# Designing a minibinder against HopAJ1

The binder covers a largely helical patch of HopAJ1, a type III helper protein from Gammaproteobacteria. Nonpolar side chains fill the middle of this surface, with charged and polar ones around the rim.

Target sequence: MDTAQPEFTTAIWDYLSERLTPKNTQQGQELLQKEPVLNEVERHYGVNAKIIAAIWCIESGYGKDIGSRDVIRSLATLAYKGRRMNYGATQLMAALHILQNKDIARAQLIGSWAGAMGQTQFIPTTYLDYAVDFNHDNRRDVWSSRADALASTASYLKRSA

Starting binder, 83 residues: DLERLFEFLKLVFRKLNKELKGRGIPPLSDESISAKIKKVAKQVEKKSDDDEDDEDKLEEIFEKAVEYFYELLEKISKKAEKQ

Computed backbone of the complex, before any changes:
């Protein structure tokens, strides 16, 4: 347990626990026992594995619900068919950089209707700022790599706290 | 519709120019980008059937413009590496 920021950990846990159900809480407890990467990420970043698992649940159902919408087309819809022109342009430019970095192929750049991507549900600018290659395959793969997704969440929590 | 799409694509273009300037590469003119987007729009209009949805036309224009922006980023990156 990381005791460096106990008030931060408690407040986040209280917020997250209010959004959990008994079923997904049981799933999280099982994953904490069966998924060694949660402990590895906790040790590396100093971020509580229970908090990482809870965010993983809420954002993507432990990776099951990452969305299938094309991120670039979703960002366009928010912009020119909606009211968020500058937001969409900023995020689209970031998405092009994700592709230029070769982190993911164009066809696999998928997420929510709002442009939230992968198991982390990071928007493109957050991805560029915080995503990490934890399994060392030279790709920050928050879509299919549990290691990268969980470490990226921990990176975000550590650096934005 | 089409005007809003052009506005959006120009905003994306301005962010691209900011990056070119940061890399020491001469920025692209607004006129050249606007001309390219208009050319793509005309090609989509001439190709489309009368029964094709206006939303499908806008999406095709958008996809072609995104492909162009990505190709431009790649060309600029390769030229910068050679300098």
């Amino acid at each position: 347990m990381d005791t460096a920021q106990p008030e931060f950990t408690t407040a986040i846990w209280d917020y997250l626990s209010e959004r959990l159900t008994p079923k997904n809480t049981q799933q999280g407890q099982e994953l904490l026992q069966k998924e060694p990467v949660l402990n590895e990420v906790e040790r590396h970043y100093g971020v509580n594995a229970k908090i990482i698992a809870a965010i993983w649940c809420i954002e993507s159902g432990y990776g099951k619900d990452i969305g299938s919408r094309d991120v670039i087309r979703s960002l366009a819809t928010l912009a020119y068919k909606g009211r968020r022109m500058n937001y969409g342009a900023t995020q689209l430019m970031a998405a092009l950089h994700i592709l230029q970095n070769k982190d993911i192929a164009r066809a696999q750049l998928i997420g929510s209707w709002a442009g939230a991507m992968g198991q982390t549900q990071f928007i493109p600018t957050t991805y560029l700022d915080y995503a990490v290659d934890f399994n060392h395959d030279n790709r920050r793969d928050v879509w299919s790599s549990r290691a990268d997704a969980l470490a990226s969440t921990a990176s975000y929590l550590k650096r934005s706290a | 519709d089409l005007e809003r799409l052009f506005e959006f694509l120009k905003l994306v273009f301005r962010k691209l120019n900011k990056e070119l300037k940061g890399r020491g590469i001469p920025p692209l003119s607004d006129e050249s980008i606007s001309a390219k987007i208009k050319k793509v729009a005309k090609q989509v209009e001439k190709k489309s059937d009368d029964d094709e949805d206006d939303e499908d036309k806008l999406e095709e224009i958008f996809e072609k413009a995104v492909e162009y922006f990505y190709e431009l980023l790649e060309k600029i990156s390769k030229k910068a590496e050679k300098q």

Binder helix 1 lies along the target from A76 to H97, while helix 3 reaches from target I72 and R73 across to L96 and Q100. All structures and outcomes here come from computational predictions assessed at the interface, not from measurements. Each candidate mutates the current lead, meaning the best binder so far.

## Candidate 1

Is the binder worse than the starting design after E7D+F8M+L58M+E59N?

Result: Yes, it is predicted to bind far worse, with no reliable pose. In the lead, binder F8 nestles among target A76, A79, Y80, M85, G88, A89 and L92, and binder E59 pairs with target R73. Flexible methionine may fill that pocket poorly, and asparagine lacks the charge, but no mutation is isolated.

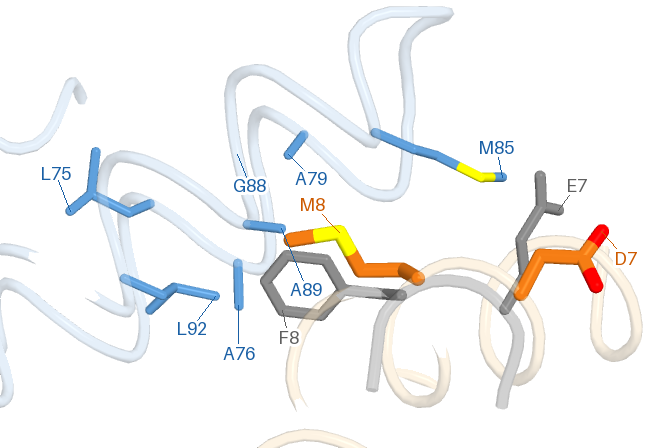
F8M and E7D near target A79, M85 and L92, with old side chains gray, new ones orange and target residues blue. Throughout, dashed lines are the polar contacts of just the one model drawn; some don't hold up in repeat predictions, and the text doesn't count them.

## Candidate 2

Does F8Y+E59D+F62Q+L73N tighten or loosen the modelled complex?

Result: It loosens it greatly, leaving the placement uncertain. Binder F8, F62 and L73 all cover nonpolar target surface, including L92 and L96. Putting polar groups at all three plausibly makes burial costly.

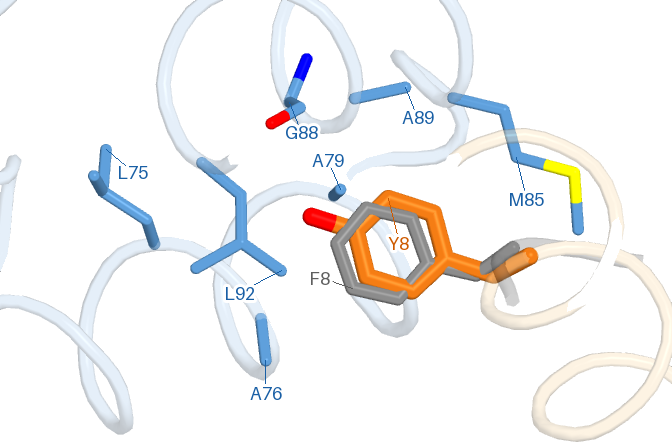
F8Y beside target A76, A79 and L92.

## Candidate 3

You need a binder at least as good as the current lead. Does R4I+V12M+E19W+F62Y clear that bar?

Result: No, the prediction falls far short and gives no trustworthy arrangement. Binder R4 hydrogen-bonds to the target backbone at A79, Y80 and G82, and binder E19 to target H97. Isoleucine cannot make R4's side-chain bonds, and the other three replacements add bulk.

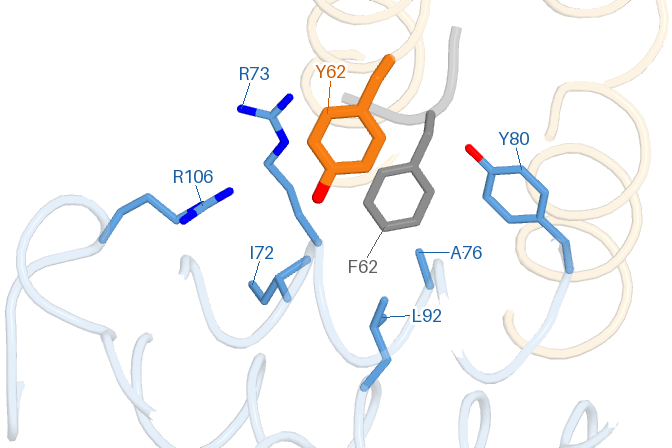
F62Y near target I72, R73 and A76, with the variant overlaid on the earlier pose.

## Candidate 4

Does E7G+F8L+E55D+F62Y make a worse binder than the current lead?

Result: Yes, far worse in the model, which finds no convincing pose. Leucine offers the pocket less surface than binder F8, glycine can destabilize helix 1, and aspartate shortens binder E55's reach toward target K81. Any of these could contribute.

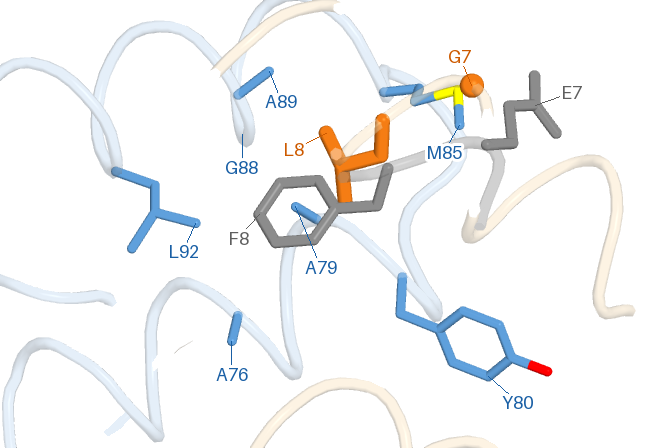
F8L and E7G near target A79, M85 and A89.

## Candidate 5

Is the computed complex tighter or looser with K15L+E19S+E55K+E74Q?

Result: Much looser. Binder L15 still touches target A89 and M93 but loses lysine's hydrogen bond to T90. Binder S19 lets go of target H97, and K55 replaces a salt bridge to target K81 with a like charge. Binder Y70 and S77 also release target Q100. Together, these rim losses probably explain the drop.

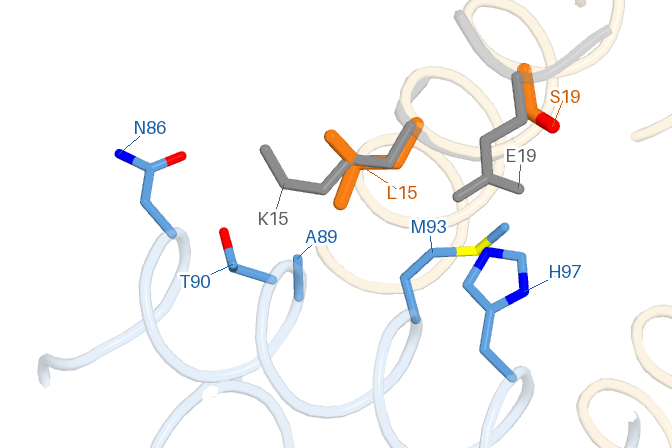
K15L and E19S near target T90, M93 and H97.

## Candidate 6

Does R4K+L16Q+E19L+F62Y at least match the current lead?

Result: No, it is predicted to fall far short, without a dependable pose. Polar glutamine replaces the leucine against target M93, and binder L19 cannot hydrogen-bond to target H97. F62Y recurs, but always with other mutations, so its share is unknown.

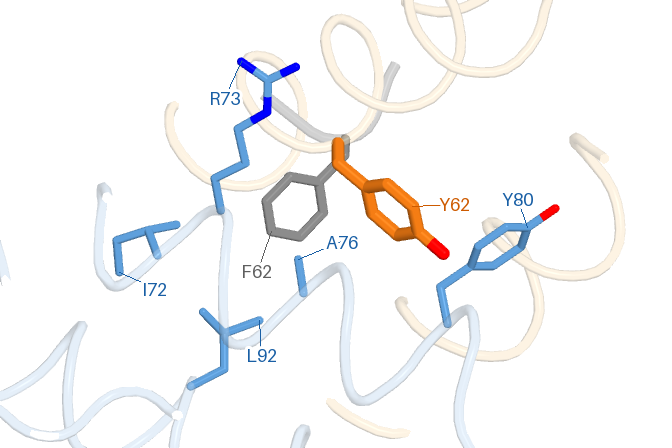
F62Y beside target I72, R73 and L92.

## Candidate 7

Is the binder worse after F62L alone?

Result: No, it is predicted to bind better and becomes the current lead. Leucine, on helix 3, keeps contact with target R73 and A76 but gives up I72 and L92. Binder F8 also stops touching target Y80. The smaller side chain may seat more comfortably, though the contacts alone do not explain the gain.

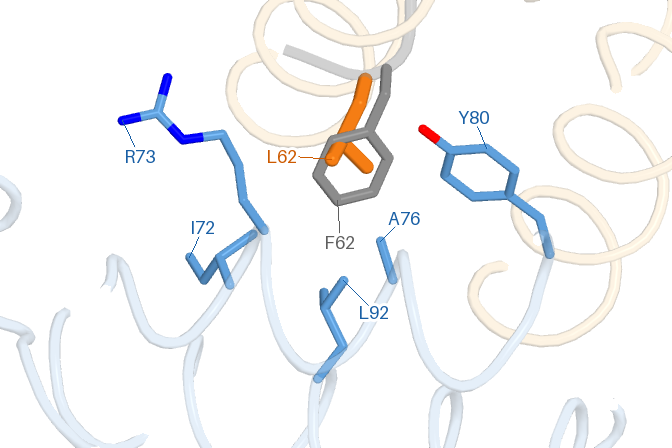
F62L beside target I72, R73 and A76.

## Candidate 8

In the model, does V12I tighten or loosen the complex?

Result: It loosens it considerably. Binder V12 touches target A89, L92 and M93, whereas isoleucine keeps only the first two. Binder Y70 also loses target Q100. The extra carbon may shift the packing in this particular setting.

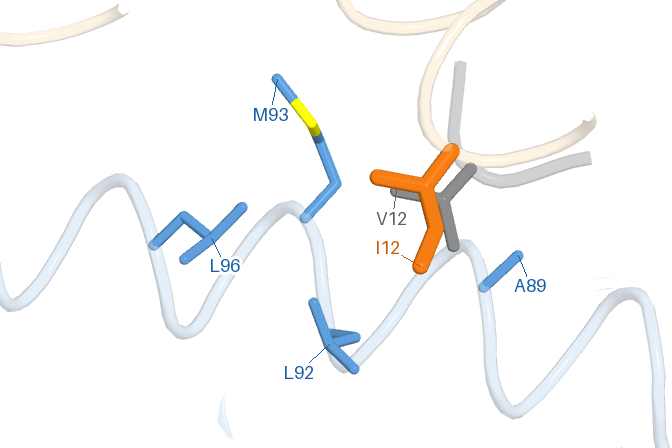
V12I among target A89, L92 and M93.

## Candidate 9

Does V12I+L16I+E59F+E63D meet the bar set by the current lead?

Result: Yes, it surpasses it in the prediction, and all four mutations carry forward. Binder D63 forms salt bridges with both target R73 and R106, where the lead's E63 reaches only R106. Binder F59 rests against target R73, and I16 keeps target M93. Binder L11 gains target N86 and A89, and L62 gains target I72, although binder K15 loses target T90. No single mutation earns the credit, but V12I's cost evidently depends on its company.

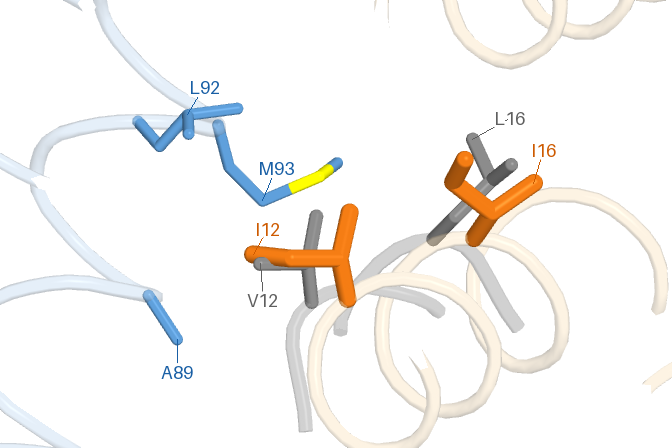
V12I and L16I beside target A89, L92 and M93.

## Candidate 10

Is the E7N variant a worse binder than the current lead?

Result: No, predicted binding is about the same, and E7 stays. Asparagine only grazes target M85, which the longer glutamate leans on. Neither that contact nor the charge seems to matter much.

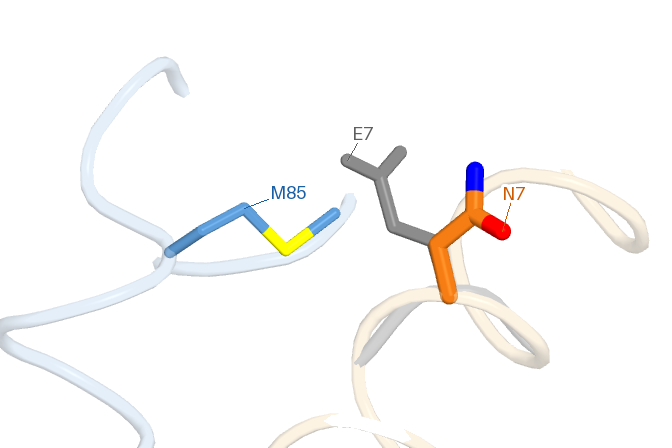
E7N next to target M85.

## Candidate 11

Does L5F+P26E+Y70L+S77Q tighten or loosen the predicted complex?

Result: It tightens it, making this the current lead. Binder L70 trades tyrosine's contact with target Q100 and hydrogen bond to K102 for a place against L96 and L99. Binder V66 gains target L96, I12 gains target M93, and F5 keeps target Y80. Binder E26 and Q77 make little or no contact. Better nonpolar packing plausibly drives the gain, though the mutations are not separated.

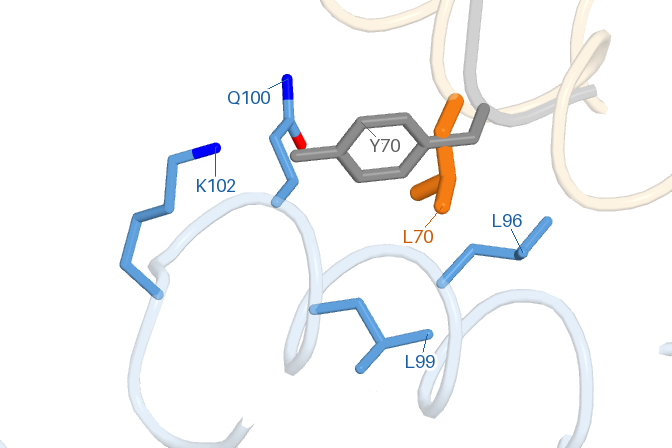
Y70L near target L96, L99 and K102.

## Candidate 12

Is the F59Q variant at least as good as the current lead?

Result: Yes, it roughly matches it in the model, and F59 is retained. Glutamine still lies against target R73, and it and binder E55 gain hydrogen bonds to target Y80. These bring no clear benefit, and the position apparently needs no ring.

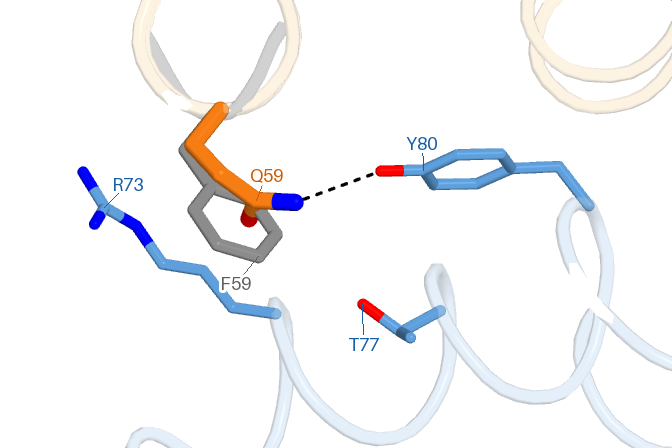
F59Q between target R73 and Y80.

## Candidate 13

Is the binder worse after F5W+I12Y+E55A+L70Y?

Result: Yes, it is predicted to be far worse, with no credible placement. Tyrosine may be too large for binder I12's spot against target A89, L92 and M93. Positions 5 and 70 also grow, while alanine forfeits the salt bridge to target K81.

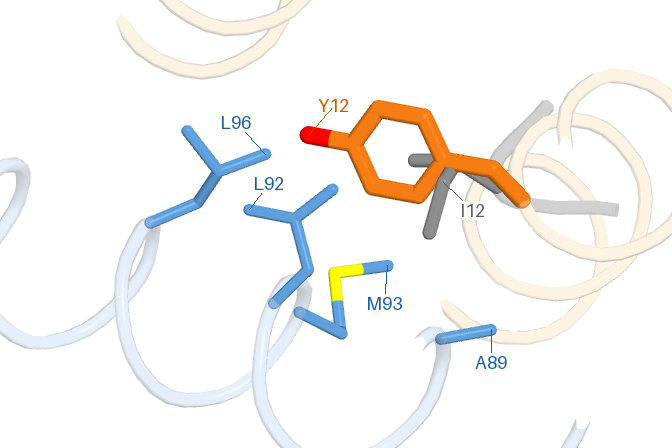
I12Y among target A89, L92 and M93.

## Candidate 14

Does L62F+L70A+L73K+E74R tighten or loosen the modelled complex?

Result: It loosens it sharply, and the pose becomes uncertain. L62F reverses an earlier gain. Binder L70 and L73 both cover target L96, so shrinking one and charging the other likely spoils that nonpolar patch.

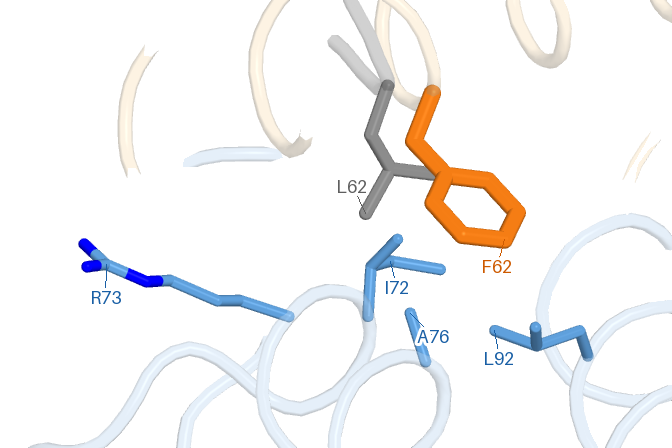
L62F beside target I72, R73 and A76.

## Candidate 15

Does E19Q+E55T+F69W+L73N hold up against the current lead?

Result: No, its predicted binding falls far short. Binder Q19 keeps the hydrogen bond to target H97, and W69 still touches target L96. However, binder N73 engages only target Q100, binder L70 loses target L96, and T55 gives up the salt bridge to target K81. Those losses are the likely causes.

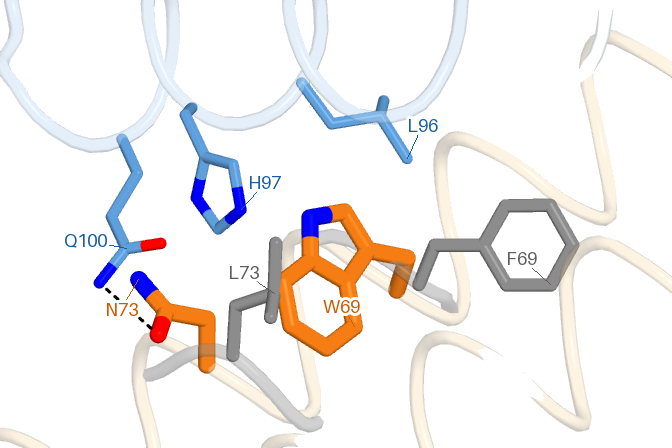
L73N and F69W near target L96, H97 and Q100.

## Candidate 16

Does F8Y+I12H+E55R+L62F leave the binder worse than the current lead?

Result: Yes, far worse by prediction, with no settled pose. Binder positions 8 and 12 bring polar groups to nonpolar surface around target A89 and L92. Arginine could also repel target K81, and the larger phenylalanine returns at binder position 62.

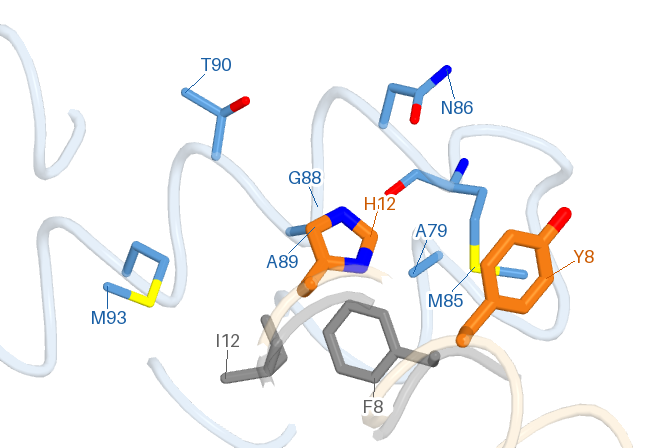
F8Y and I12H near target A79, A89 and M93, with the variant overlaid on the earlier pose.

## What this target wants

The best design is candidate 11, carrying L5F+V12I+L16I+P26E+E59F+F62L+E63D+Y70L+S77Q. It has a confidently modelled interface and is predicted to bind far better than the start.

Final sequence: DLERFFEFLKLIFRKINKELKGRGIEPLSDESISAKIKKVAKQVEKKSDDDEDDEDKLFEILDKAVEYFLELLEKIQKKAEKQ

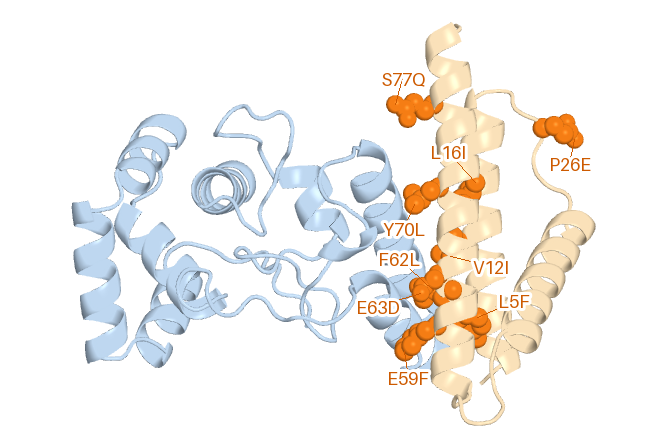
The final complex, with the target pale blue, the binder pale orange and side chains changed from the start as orange spheres.

The predictions favor a nonpolar core with carefully sized side chains. On binder helix 1, F8 fills the pocket between target A76 and L92, F5 meets target Y80, and aliphatic residues at 12 and 16 cover target M93. On helix 3, leucine beats phenylalanine at 62, while V66, F69, L70 and L73 surround target L96.

At the rim, the favored designs pair binder R4 with the target backbone, E19 with target H97, E55 with target K81, and an acid at 63 with target R73 and R106. Binder positions 7 and 59 accept neutral amides.

The predictions argue against replacing binder F8, placing rings at 12, making 16, 62 or 73 polar, or removing the acid at 55. These warnings all rest on combined mutations, so treat them as inferences.